Substitutions in an antibody Fv modelled against human C2CD3

The target is human C2 domain-containing protein 3 (C2CD3): SSGLLDVGLRYRRSPRTAEGVLAARTVSISVQIIRACGLQAAAKALAEREPALQFSATVGVNASVTTHLSFLPQGEQRRTHPVACSFCPEFSHHVEFTCNLVTQHCSGEACFLAELLEFAEVIFAVYHENTKSASDIISIESCKEYLLGVVKVPTKELLIKRSGITGWY

The starting Fv, with each chain numbered sequentially: VH: QVQLVQPGAEVKKPGTSVKLSCKASGYTFTDYYMHWVRQAPGQGLEWIGEINPSGGYTNYNQKFQGRATLTVDKSTSTAYMELSSLRSEDTAVYYCARVPYGQYTFGAFDIWGQGTLLTVSS VL: DIVMTQSPDSLAMSLGERVTLNCKASQSVSSYVSWYQQKPGQSPKLLIYYASNRATGVPDRFSGSGSATDFTLTISSVQAEDVADYHCQQRSNWPYTFGQGTKLEIK

Structure prediction before any mutation:
């Protein structure tokens, strides 16, 4: 009854450069956000929860997806452009997170990336973006996002599966 | 109705530990990060740390690393903060606060508990 | 740590006046700033997120602006119920940090 999100995750070393050594100290976590489906129930729930929004759940949602790695700060969060008026949006969106093999938490303690990935998650939040097209004033206050759902994908399988993780979640 | 309910007060002696609770209701507990913030009397707000309730991932302000421990009980939708080796300087109101995911809202504390006043004195 | 410096520390205003509160970050925080209202004896309440978006239920007289390092909270026409401490917070990087607060009183 809940919606699904079609995603892919891949762990790889940074490409070799003239320095060569740079790739040895960093890795990339590639995240593909392909599409979502089954957003009808989430849209209906949003319409019931936010009647002041005057949102019609029968037309579709203006979906966007934010991507966050649980061990990175908010500034590293990425987002798709919204896909208008759909219950099965196609995003075809790709993001890369460049991570140091040895990193520090806010606490100042150093740790290996593999230790973080053992317990970490990639967090996808799916939103309806309600952008009101009032005359000549689309103020920042009128640009609201409303949560439709959250998908969490553990990263620990990246330590084992060299081809990555793909599928519906 | 979305709520975070905390006990009103705790009194402890220096050198001991305290475990403060924060009971969530009215929303899906594992869809939001839980953060802890304190406010000493007459002072500003100070971030202690965060926990992701679904995976248990925690992150702490360096000032509290080694003394603070954040945990959750998903079955009761309750978050806990344990603070050890208490000092008189730890006297403060301790708040739990919820953080949504989102491109505009992540890191903002949209719902706060009422706070627990912790008094550390001999 | 990113230091958030608020000004003024306190002010007293007449009802209906326009109030501007300032918050300066020690380094760029993009637009990842939130503002909170804390009435006497109460917990903080979110007013503004992402520099300028009003939280649900916040009156139109509250507005936020700014980016990078300089942020403002404006109350267009101060009401008696606006007596509170106002805190800014950066949400760009850990640790999340708050300004020291600005106390607003009515004359």
């Amino acid at each position: 009854s809940s919606g699904l999100l079609d995603v892919g995750l891949r762990y790889r070393r940074s490409p070799r450069t003239a320095e060569g050594v740079l790739a040895a100290r960093t890795v990339s976590i590639s995240v593909q956000i392909i599409r979502a489906c089954g957003l009808q129930a989430a849209a209906k729930a949003l319409a019931e929860r936010e009647p002041a929004l005057q949102f019609s759940a029968t037309v579709g949602v203006n979906a966007s997806v934010t991507t966050h790695l649980s061990f990175l700060p908010q500034g590293e969060q990425r987002r798709t452009h919204p896909v208008a008026c759909s219950f099965c949006p196609e995003f075809s969106h790709h993001v890369e997170f460049t991570c140091n093999l040895v990193t520090q938490h806010c606490s100042g303690e150093a740790c290996f990336l593999a230790e973080l990935l053992e317990f970490a998650e990639v967090i996808f939040a799916v939103y309806h973006e309600n952008t009101k097209s009032a005359s000549d004033i689309i103020s920042i206050e009128s640009c609201k996002e409303y949560l439709l759902g959250v998908v969490k994908v553990p990263t620990k399988e990246l330590l084992i599966k060299r081809s990555g993780i793909t599928g519906w979640y | 109705q979305v709520q975070l309910v905390q006990p009103g007060a705790e009194v402890k002696k220096p050198g001991t530990s305290v475990k403060l609770s924060c009971k969530a209701s009215g929303y899906t507990f594992t869809d939001y990060y839980m953060h802890w913030v304190r406010q000493a009397p007459g002072q500003g707000l100070e971030w202690i740390g965060e926990i992701n309730p679904s995976g248990g991932y925690t992150n702490y302000n360096q000032k509290f690393q080694g003394r603070a421990t954040l945990t959750v009980d998903k079955s009761t939708s309750t978050a806990y903060m344990e603070l050890s080796s208490l000092r008189s300087e730890d006297t403060a109101v301790y708040y739990c606060a919820r953080v949504p995911y989102g491109q505009y809202t992540f890191g903002a504390f949209d719902i706060w508990g009422q706070g627990t006043l912790l008094t550390v004195s001999s | 740590d990113i230091v958030m410096t608020q000004s003024p520390d306190s002010l007293a205003m007449s009802l209906g006046e326009r109030v501007t509160l300032n918050c300066k970050a020690s380094q760029s925080v993009s637009s990842y700033v939130s503002w909170y209202q804390q009435k006497p004896g109460q917990s903080p309440k979110l007013l503004i997120y992402y520099a300028s978006n009003r939280a649900t239920g916040v009156p139109d007289r509250f507005s936020g602006s700014g980016s990078a390092t300089d942020f403002t909270l404006t109350i267009s026409s101060v009401q008696a119920e606006d007596v509170a401490d106002y805190h800014c917070q950066q949400r760009s990087n850990w640790p999340y940090t708050f300004g020291q607060g600005t106390k607003l009183e009515i004359k």

None of these binders has been made or tested, so all structures and outcomes are predictions.

The first candidate is heavy Gln103Phe + light Arg91Tyr + light Ser92Tyr. The glutamine hydrogen-bonds to target Arg79 and the arginine to target Gln74, while the serine grazes target Pro73 and Gly75. Predicted affinity increases, and all three substitutions are kept. Heavy Phe103 rests against target Thr66 and Arg79, and the tyrosines against target Gln74 and Gly75, suggesting that rings cover this polar surface better.

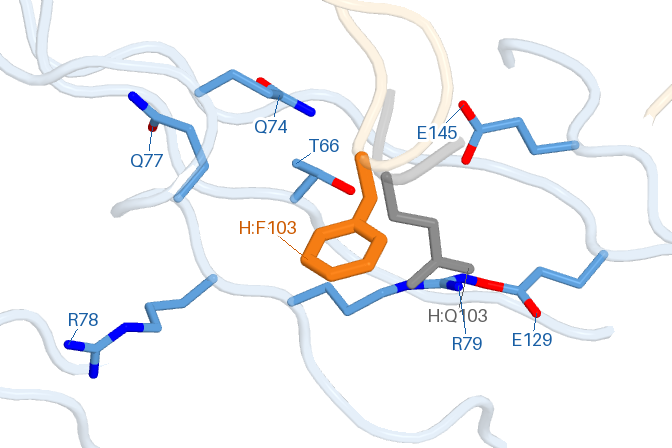
Heavy Gln103Phe near target Thr66 and Arg79, with the old side chain gray, the new orange and the target blue. Throughout, dashed lines are the polar contacts of just the one model drawn; the text follows the consensus of the predictions, so the two can differ.

Next comes heavy Phe106Trp + light Tyr50Gly + light Tyr92Asn. The phenylalanine touches target His68, light Tyr92 lies against target Gly75, and light Tyr50 has no lasting partner. The modelled interface deteriorates, so the set is dropped. The tryptophan hydrogen-bonds to target His68, but lost packing on target Gly75 and Glu145 may outweigh that.

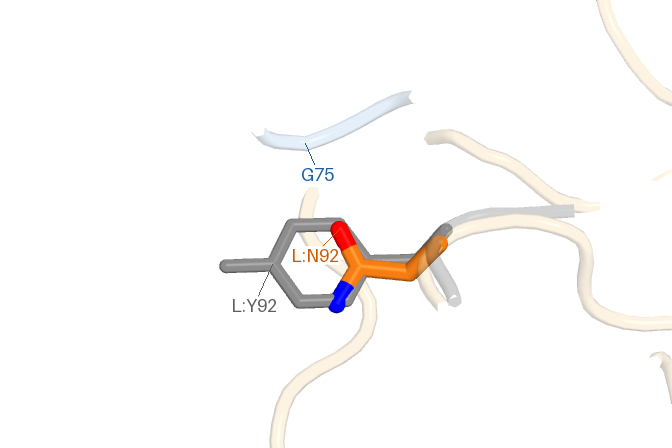
Light Tyr92Asn beside target Gly75.

In heavy Glu50Tyr + heavy Asn59Lys + heavy Phe103Val, only the phenylalanine starts with substantial contacts, including target Thr66 and Arg79. This candidate is a far poorer predicted binder and is discarded. It cannot be placed reliably on the target, so contacts offer no explanation.

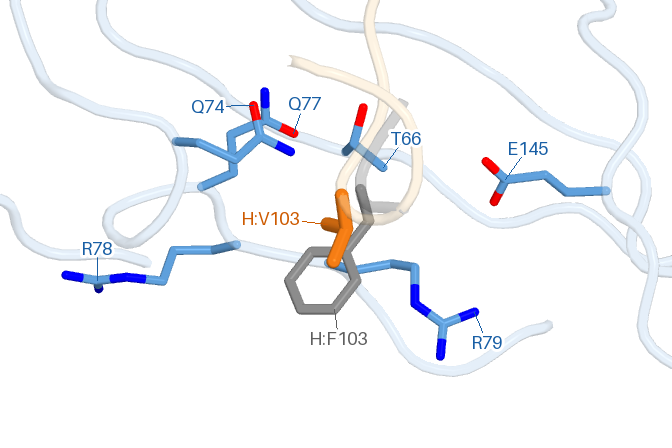
Heavy Phe103Val near target Thr66 and Arg79.

Heavy Tyr104Arg replaces a ring that hydrogen-bonds to target Arg79 and leans on target Cys143 and Glu145. Predicted affinity probably decreases, and the tyrosine stays. The arginine forms salt bridges with target Glu129 and Glu145 but sits near target Arg79, whose like charge may offset them.

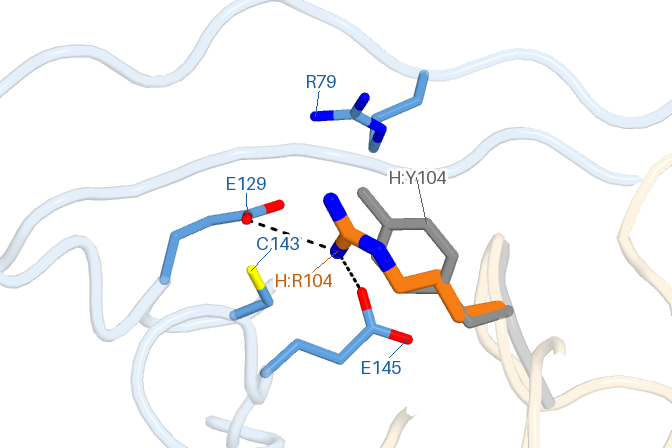
Heavy Tyr104Arg among target Arg79, Glu129 and Glu145.

Heavy Phe103Tyr + heavy Thr105Leu + light Tyr92Asn alters the ring on target Thr66 and Arg79, a threonine brushing target Glu145, and the ring on target Gly75. The combination is predicted to be advantageous and becomes the best design so far. Heavy Tyr103 nestles against target Thr66, Gln77 and Tyr127, while heavy Tyr101 gains a hydrogen bond to target Glu121. The heavy CDR3 loop may be better seated, though no single substitution can be credited.

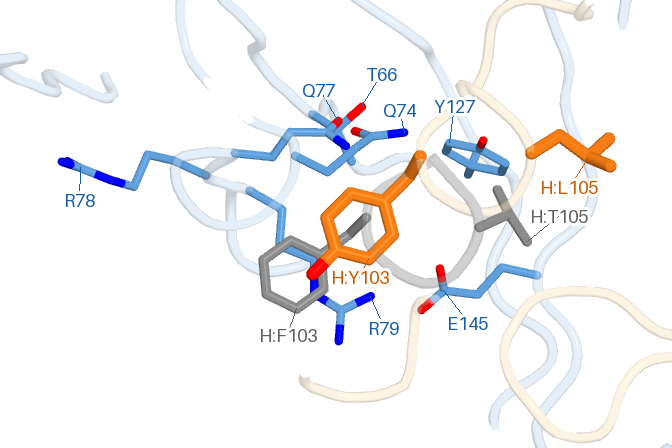
Heavy Phe103Tyr + heavy Thr105Leu near target Gln77, Tyr127 and Glu145.

The next candidate is heavy Tyr101Lys + light Tyr32Gln + light Ser52Val. Heavy Tyr101 covers target Ile123, Val150 and Lys152, light Tyr32 meets target Gln74, and the serine skims target Ile140. Predicted affinity decreases sharply, and nothing is kept. No dependable pose emerges, perhaps because a charged lysine poorly replaces a ring on a largely hydrophobic patch.

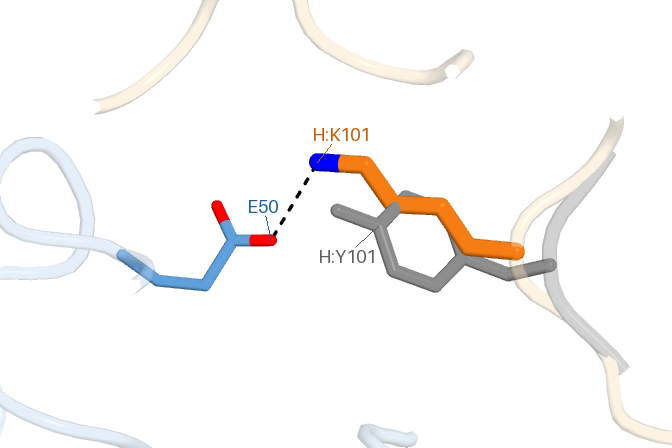
Heavy Tyr101Lys with target Glu50, the old binder overlaid on the new pose.

Heavy Tyr103Phe + heavy Leu105Thr + light Tyr50Lys changes the ring on target Thr66, Gln77 and Tyr127, plus two residues without stable contacts. The modelled interface deteriorates greatly, and the candidate is set aside. The binder shifts, and heavy Asn52 and Tyr101 lose their hydrogen bonds to target Glu121. Both heavy substitutions restore previously accepted residues, which casts suspicion on the lysine without isolating it.

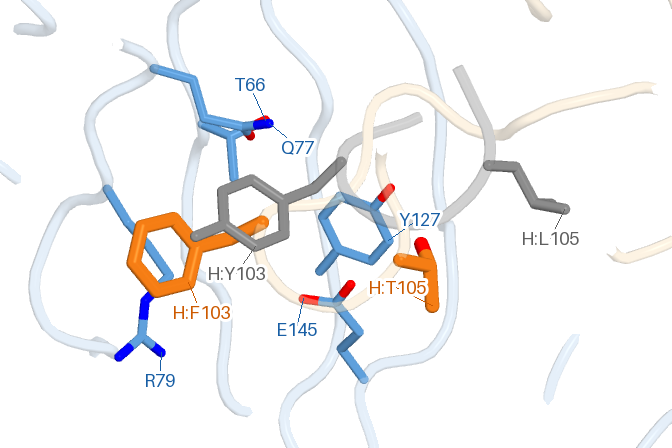
Heavy Tyr103Phe + heavy Leu105Thr near target Gln77, Arg79 and Glu145.

Then comes heavy Tyr57Ile + light Tyr32Leu + light Ser52Ile + light Trp94Lys. The tyrosines touch target Phe119 and Gln74 respectively, the serine grazes target Ile140, and the tryptophan spans target Phe71, Leu72, Pro73 and Cys106. Predicted to be severely damaging, the set is rejected. The pose moves, and light Leu32 and Lys94 hold no contacts. Losing the tryptophan's broad hydrophobic cover is a plausible cause.

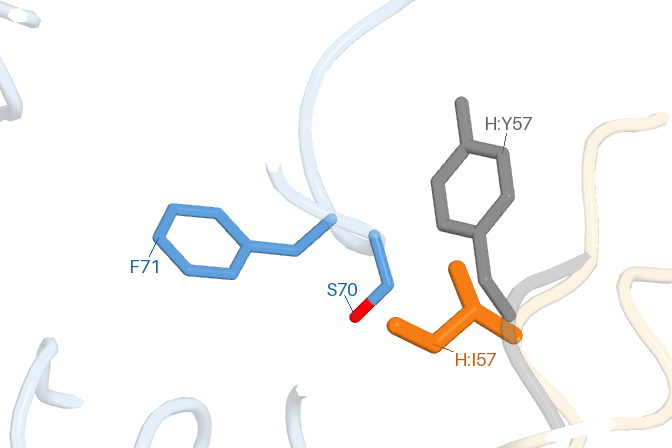
Heavy Tyr57Ile near target Ser70 and Phe71, the old binder overlaid on the new pose.

In heavy Glu50Gln + heavy Gln65Lys + heavy Phe106Trp + light Tyr50Gly, neither position 50 starts with a steady partner. Heavy Gln65 touches target Ser107, and the phenylalanine meets target His68, Gln74 and Ile123. Predicted affinity increases slightly, and all four are carried forward. In a shifted pose, the tryptophan lies against target His68, Pro73, Gln74 and Gln77, while heavy Asn52 and Ser54 hydrogen-bond to target Lys152. Losing the salt bridge from heavy Asp31 to that lysine may limit the gain.

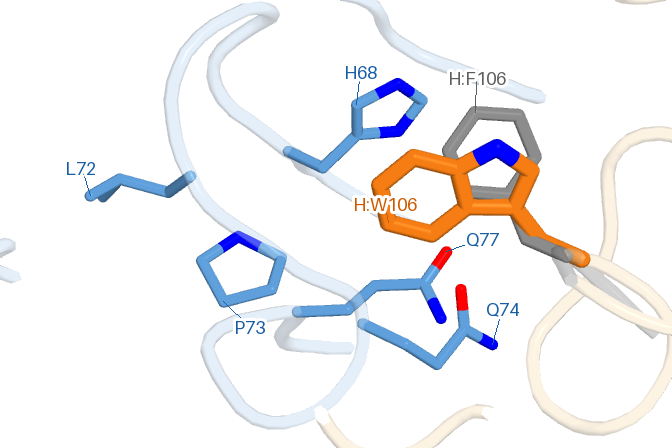
Heavy Phe106Trp near target His68 and Gln74, the old binder overlaid on the new pose.

Heavy Tyr57Leu + heavy Leu105Arg + heavy Trp106Arg replaces the ring on target Ser70 and Phe71, a leucine now against target Glu145, and the tryptophan by target His68. The result is a much poorer predicted binder and is abandoned. Heavy Arg105 hardly reaches the target, and heavy Arg106 gives up packing on target Pro73, Gln74 and Gln77, which probably suit a flat ring better.

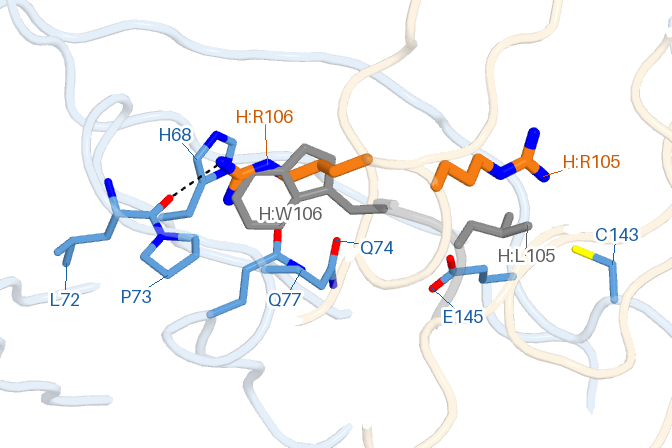
Heavy Leu105Arg + heavy Trp106Arg near target His68, Leu72 and Glu145.

Heavy Trp106Phe + light Trp94Tyr + light Tyr96Trp exchanges the rings on target His68 and on target Phe71, Leu72 and Pro73, plus an unengaged tyrosine. The modelled interface deteriorates steeply, so none is retained. Light Trp96 reaches target Gln74, but light Tyr94 leaves target Phe71 and Leu72, again suggesting that this patch favors tryptophan.

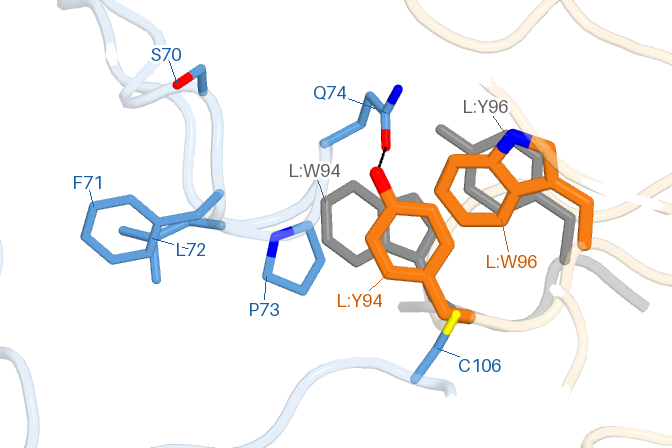
Light Trp94Tyr + light Tyr96Trp near target Phe71, Pro73 and Gln74.

In heavy Tyr57Trp + heavy Tyr101Trp + heavy Trp106Phe, the outgoing rings sit by target Phe71, Ile123 and His68 respectively. Predicted affinity decreases greatly, leaving the best design so far unchanged. Heavy Trp101 extends to target Tyr127 and Leu147, but the binder moves and heavy Tyr104 loses hydrogen bonds to target Arg79 and Glu145. The larger ring may displace the loop.

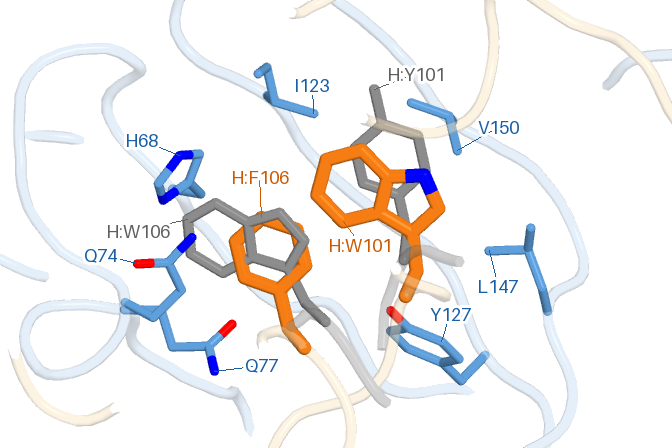
Heavy Tyr101Trp + heavy Trp106Phe near target His68, Ile123 and Tyr127.

Heavy Asn59Lys + heavy Lys65Gln + heavy Tyr104Arg + heavy Trp106Phe follows. The asparagine skims target Ser70, the lysine has no regular partner, the tyrosine hydrogen-bonds to target Arg79, and the tryptophan covers target His68 and Gln74. This is a better predicted binder and is adopted. Heavy Gln65 hydrogen-bonds to the backbone of target Cys106, while heavy Arg104 forms a salt bridge with target Glu129 and bonds to the backbone of target Cys143. That arginine was probably damaging alone, so it may benefit here from avoiding target Arg79, or the other substitutions may supply the gain.

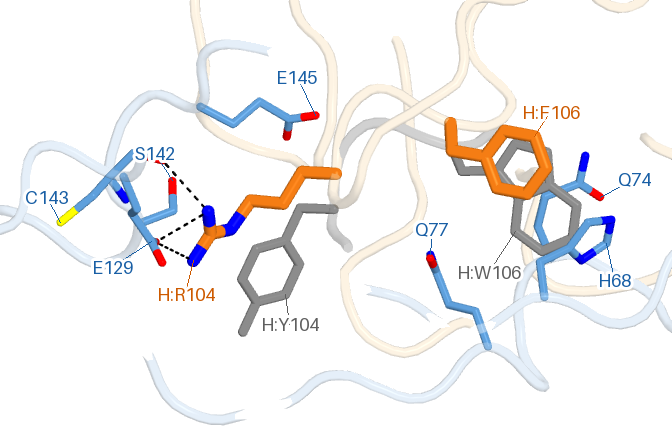
Heavy Tyr104Arg + heavy Trp106Phe near target His68, Glu129 and Cys143.

Heavy Tyr57Trp + light Asn92Tyr changes the ring on target Ser70 and Phe71 and an asparagine whose backbone bonds to target Gly75. The pair is predicted to be tolerated, with no clear gain, and is not kept. The tryptophan trades target Ser70 for Cys106, and the backbone bond survives, which suggests an even exchange.

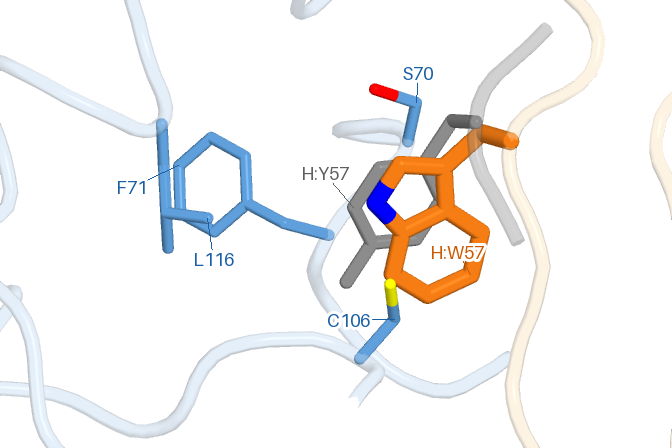
Heavy Tyr57Trp near target Ser70, Phe71 and Cys106.

Heavy Gln50Arg + light Asn92Tyr replaces a glutamine without lasting target contact and the same asparagine at target Gly75. Predicted affinity decreases drastically, and both are discarded. There is no trustworthy pose, but light Tyr92 was just tolerated, making the arginine the likelier cause. Like tyrosine at heavy 50 earlier, it may crowd its neighbors.

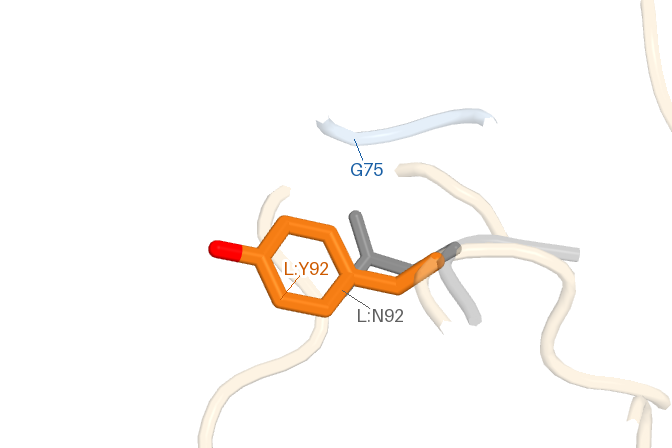
Light Asn92Tyr beside target Gly75.

In light Asn53Tyr + light Asn92His, the first asparagine brushes target Cys143 and Lys144, and the second bonds to target Gly75. Predicted affinity is essentially unchanged, and the best design so far stands. The tyrosine settles on target Ile140 and Cys143 and the histidine on target Gly75. The contacts do not explain why this extra packing brings no benefit.

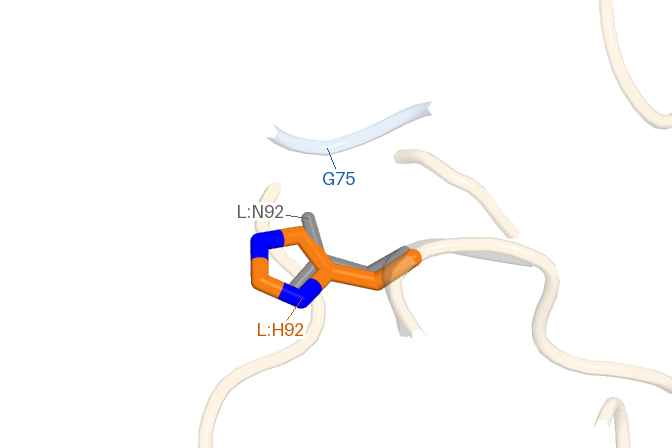
Light Asn92His beside target Gly75.

Light Tyr91Asn removes a ring that only grazes target Gln74 and Gly75. The substitution is predicted to be highly damaging and is rejected. The asparagine's backbone bonds to target Gly75, but the pose shifts and heavy-chain contacts with target Thr66 and Val150 are lost. The bulkier residue may therefore brace the neighboring loops.

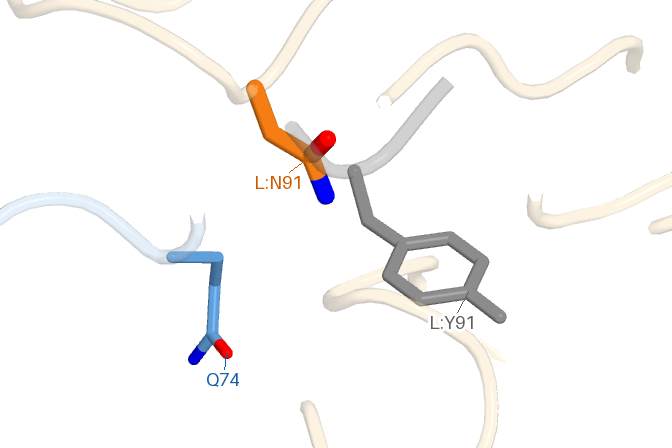
Light Tyr91Asn beside target Gln74.

The overall best is the thirteenth candidate, a far better predicted binder than the start, with a confidently modelled interface. It carries heavy Glu50Gln + Asn59Lys + Gln103Tyr + Tyr104Arg + Thr105Leu and light Arg91Tyr + Ser92Asn.

Its sequence is: VH: QVQLVQPGAEVKKPGTSVKLSCKASGYTFTDYYMHWVRQAPGQGLEWIGQINPSGGYTKYNQKFQGRATLTVDKSTSTAYMELSSLRSEDTAVYYCARVPYGYRLFGAFDIWGQGTLLTVSS VL: DIVMTQSPDSLAMSLGERVTLNCKASQSVSSYVSWYQQKPGQSPKLLIYGASNRATGVPDRFSGSGSATDFTLTISSVQAEDVADYHCQQYNNWPYTFGQGTKLEIK

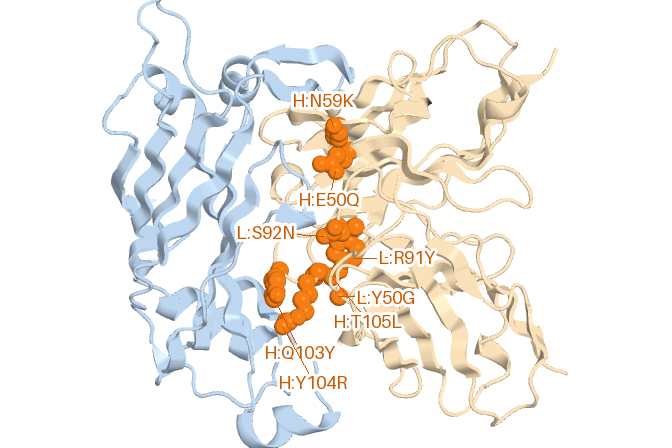
The final complex, target pale blue and binder pale orange, with side chains that differ from the start as orange spheres.

Against this target, the predictions favor aromatic side chains of fitting size. These are tyrosine at heavy 101 on target Ile123 and Val150, tyrosine or phenylalanine at heavy 103 by target Thr66 and Arg79, phenylalanine or tryptophan at heavy 106 on target His68 and Gln74, and tryptophan at light 94 across target Phe71 to Pro73. Polar contacts surround them: heavy Asn52 and Ser54 bond to target Glu121, the heavy CDR3 backbone meets target Glu145, and heavy Arg104, in a suitable setting, pairs with target Glu129. Light 92 binds mainly through its backbone and accepts several side chains.

The predictions disfavor replacing those central rings with charged or small residues, although that evidence comes from combined substitutions. They also favor keeping bulky residues out of heavy 50 and retaining tyrosine at light 91, two positions that appear to matter despite little direct contact with the target.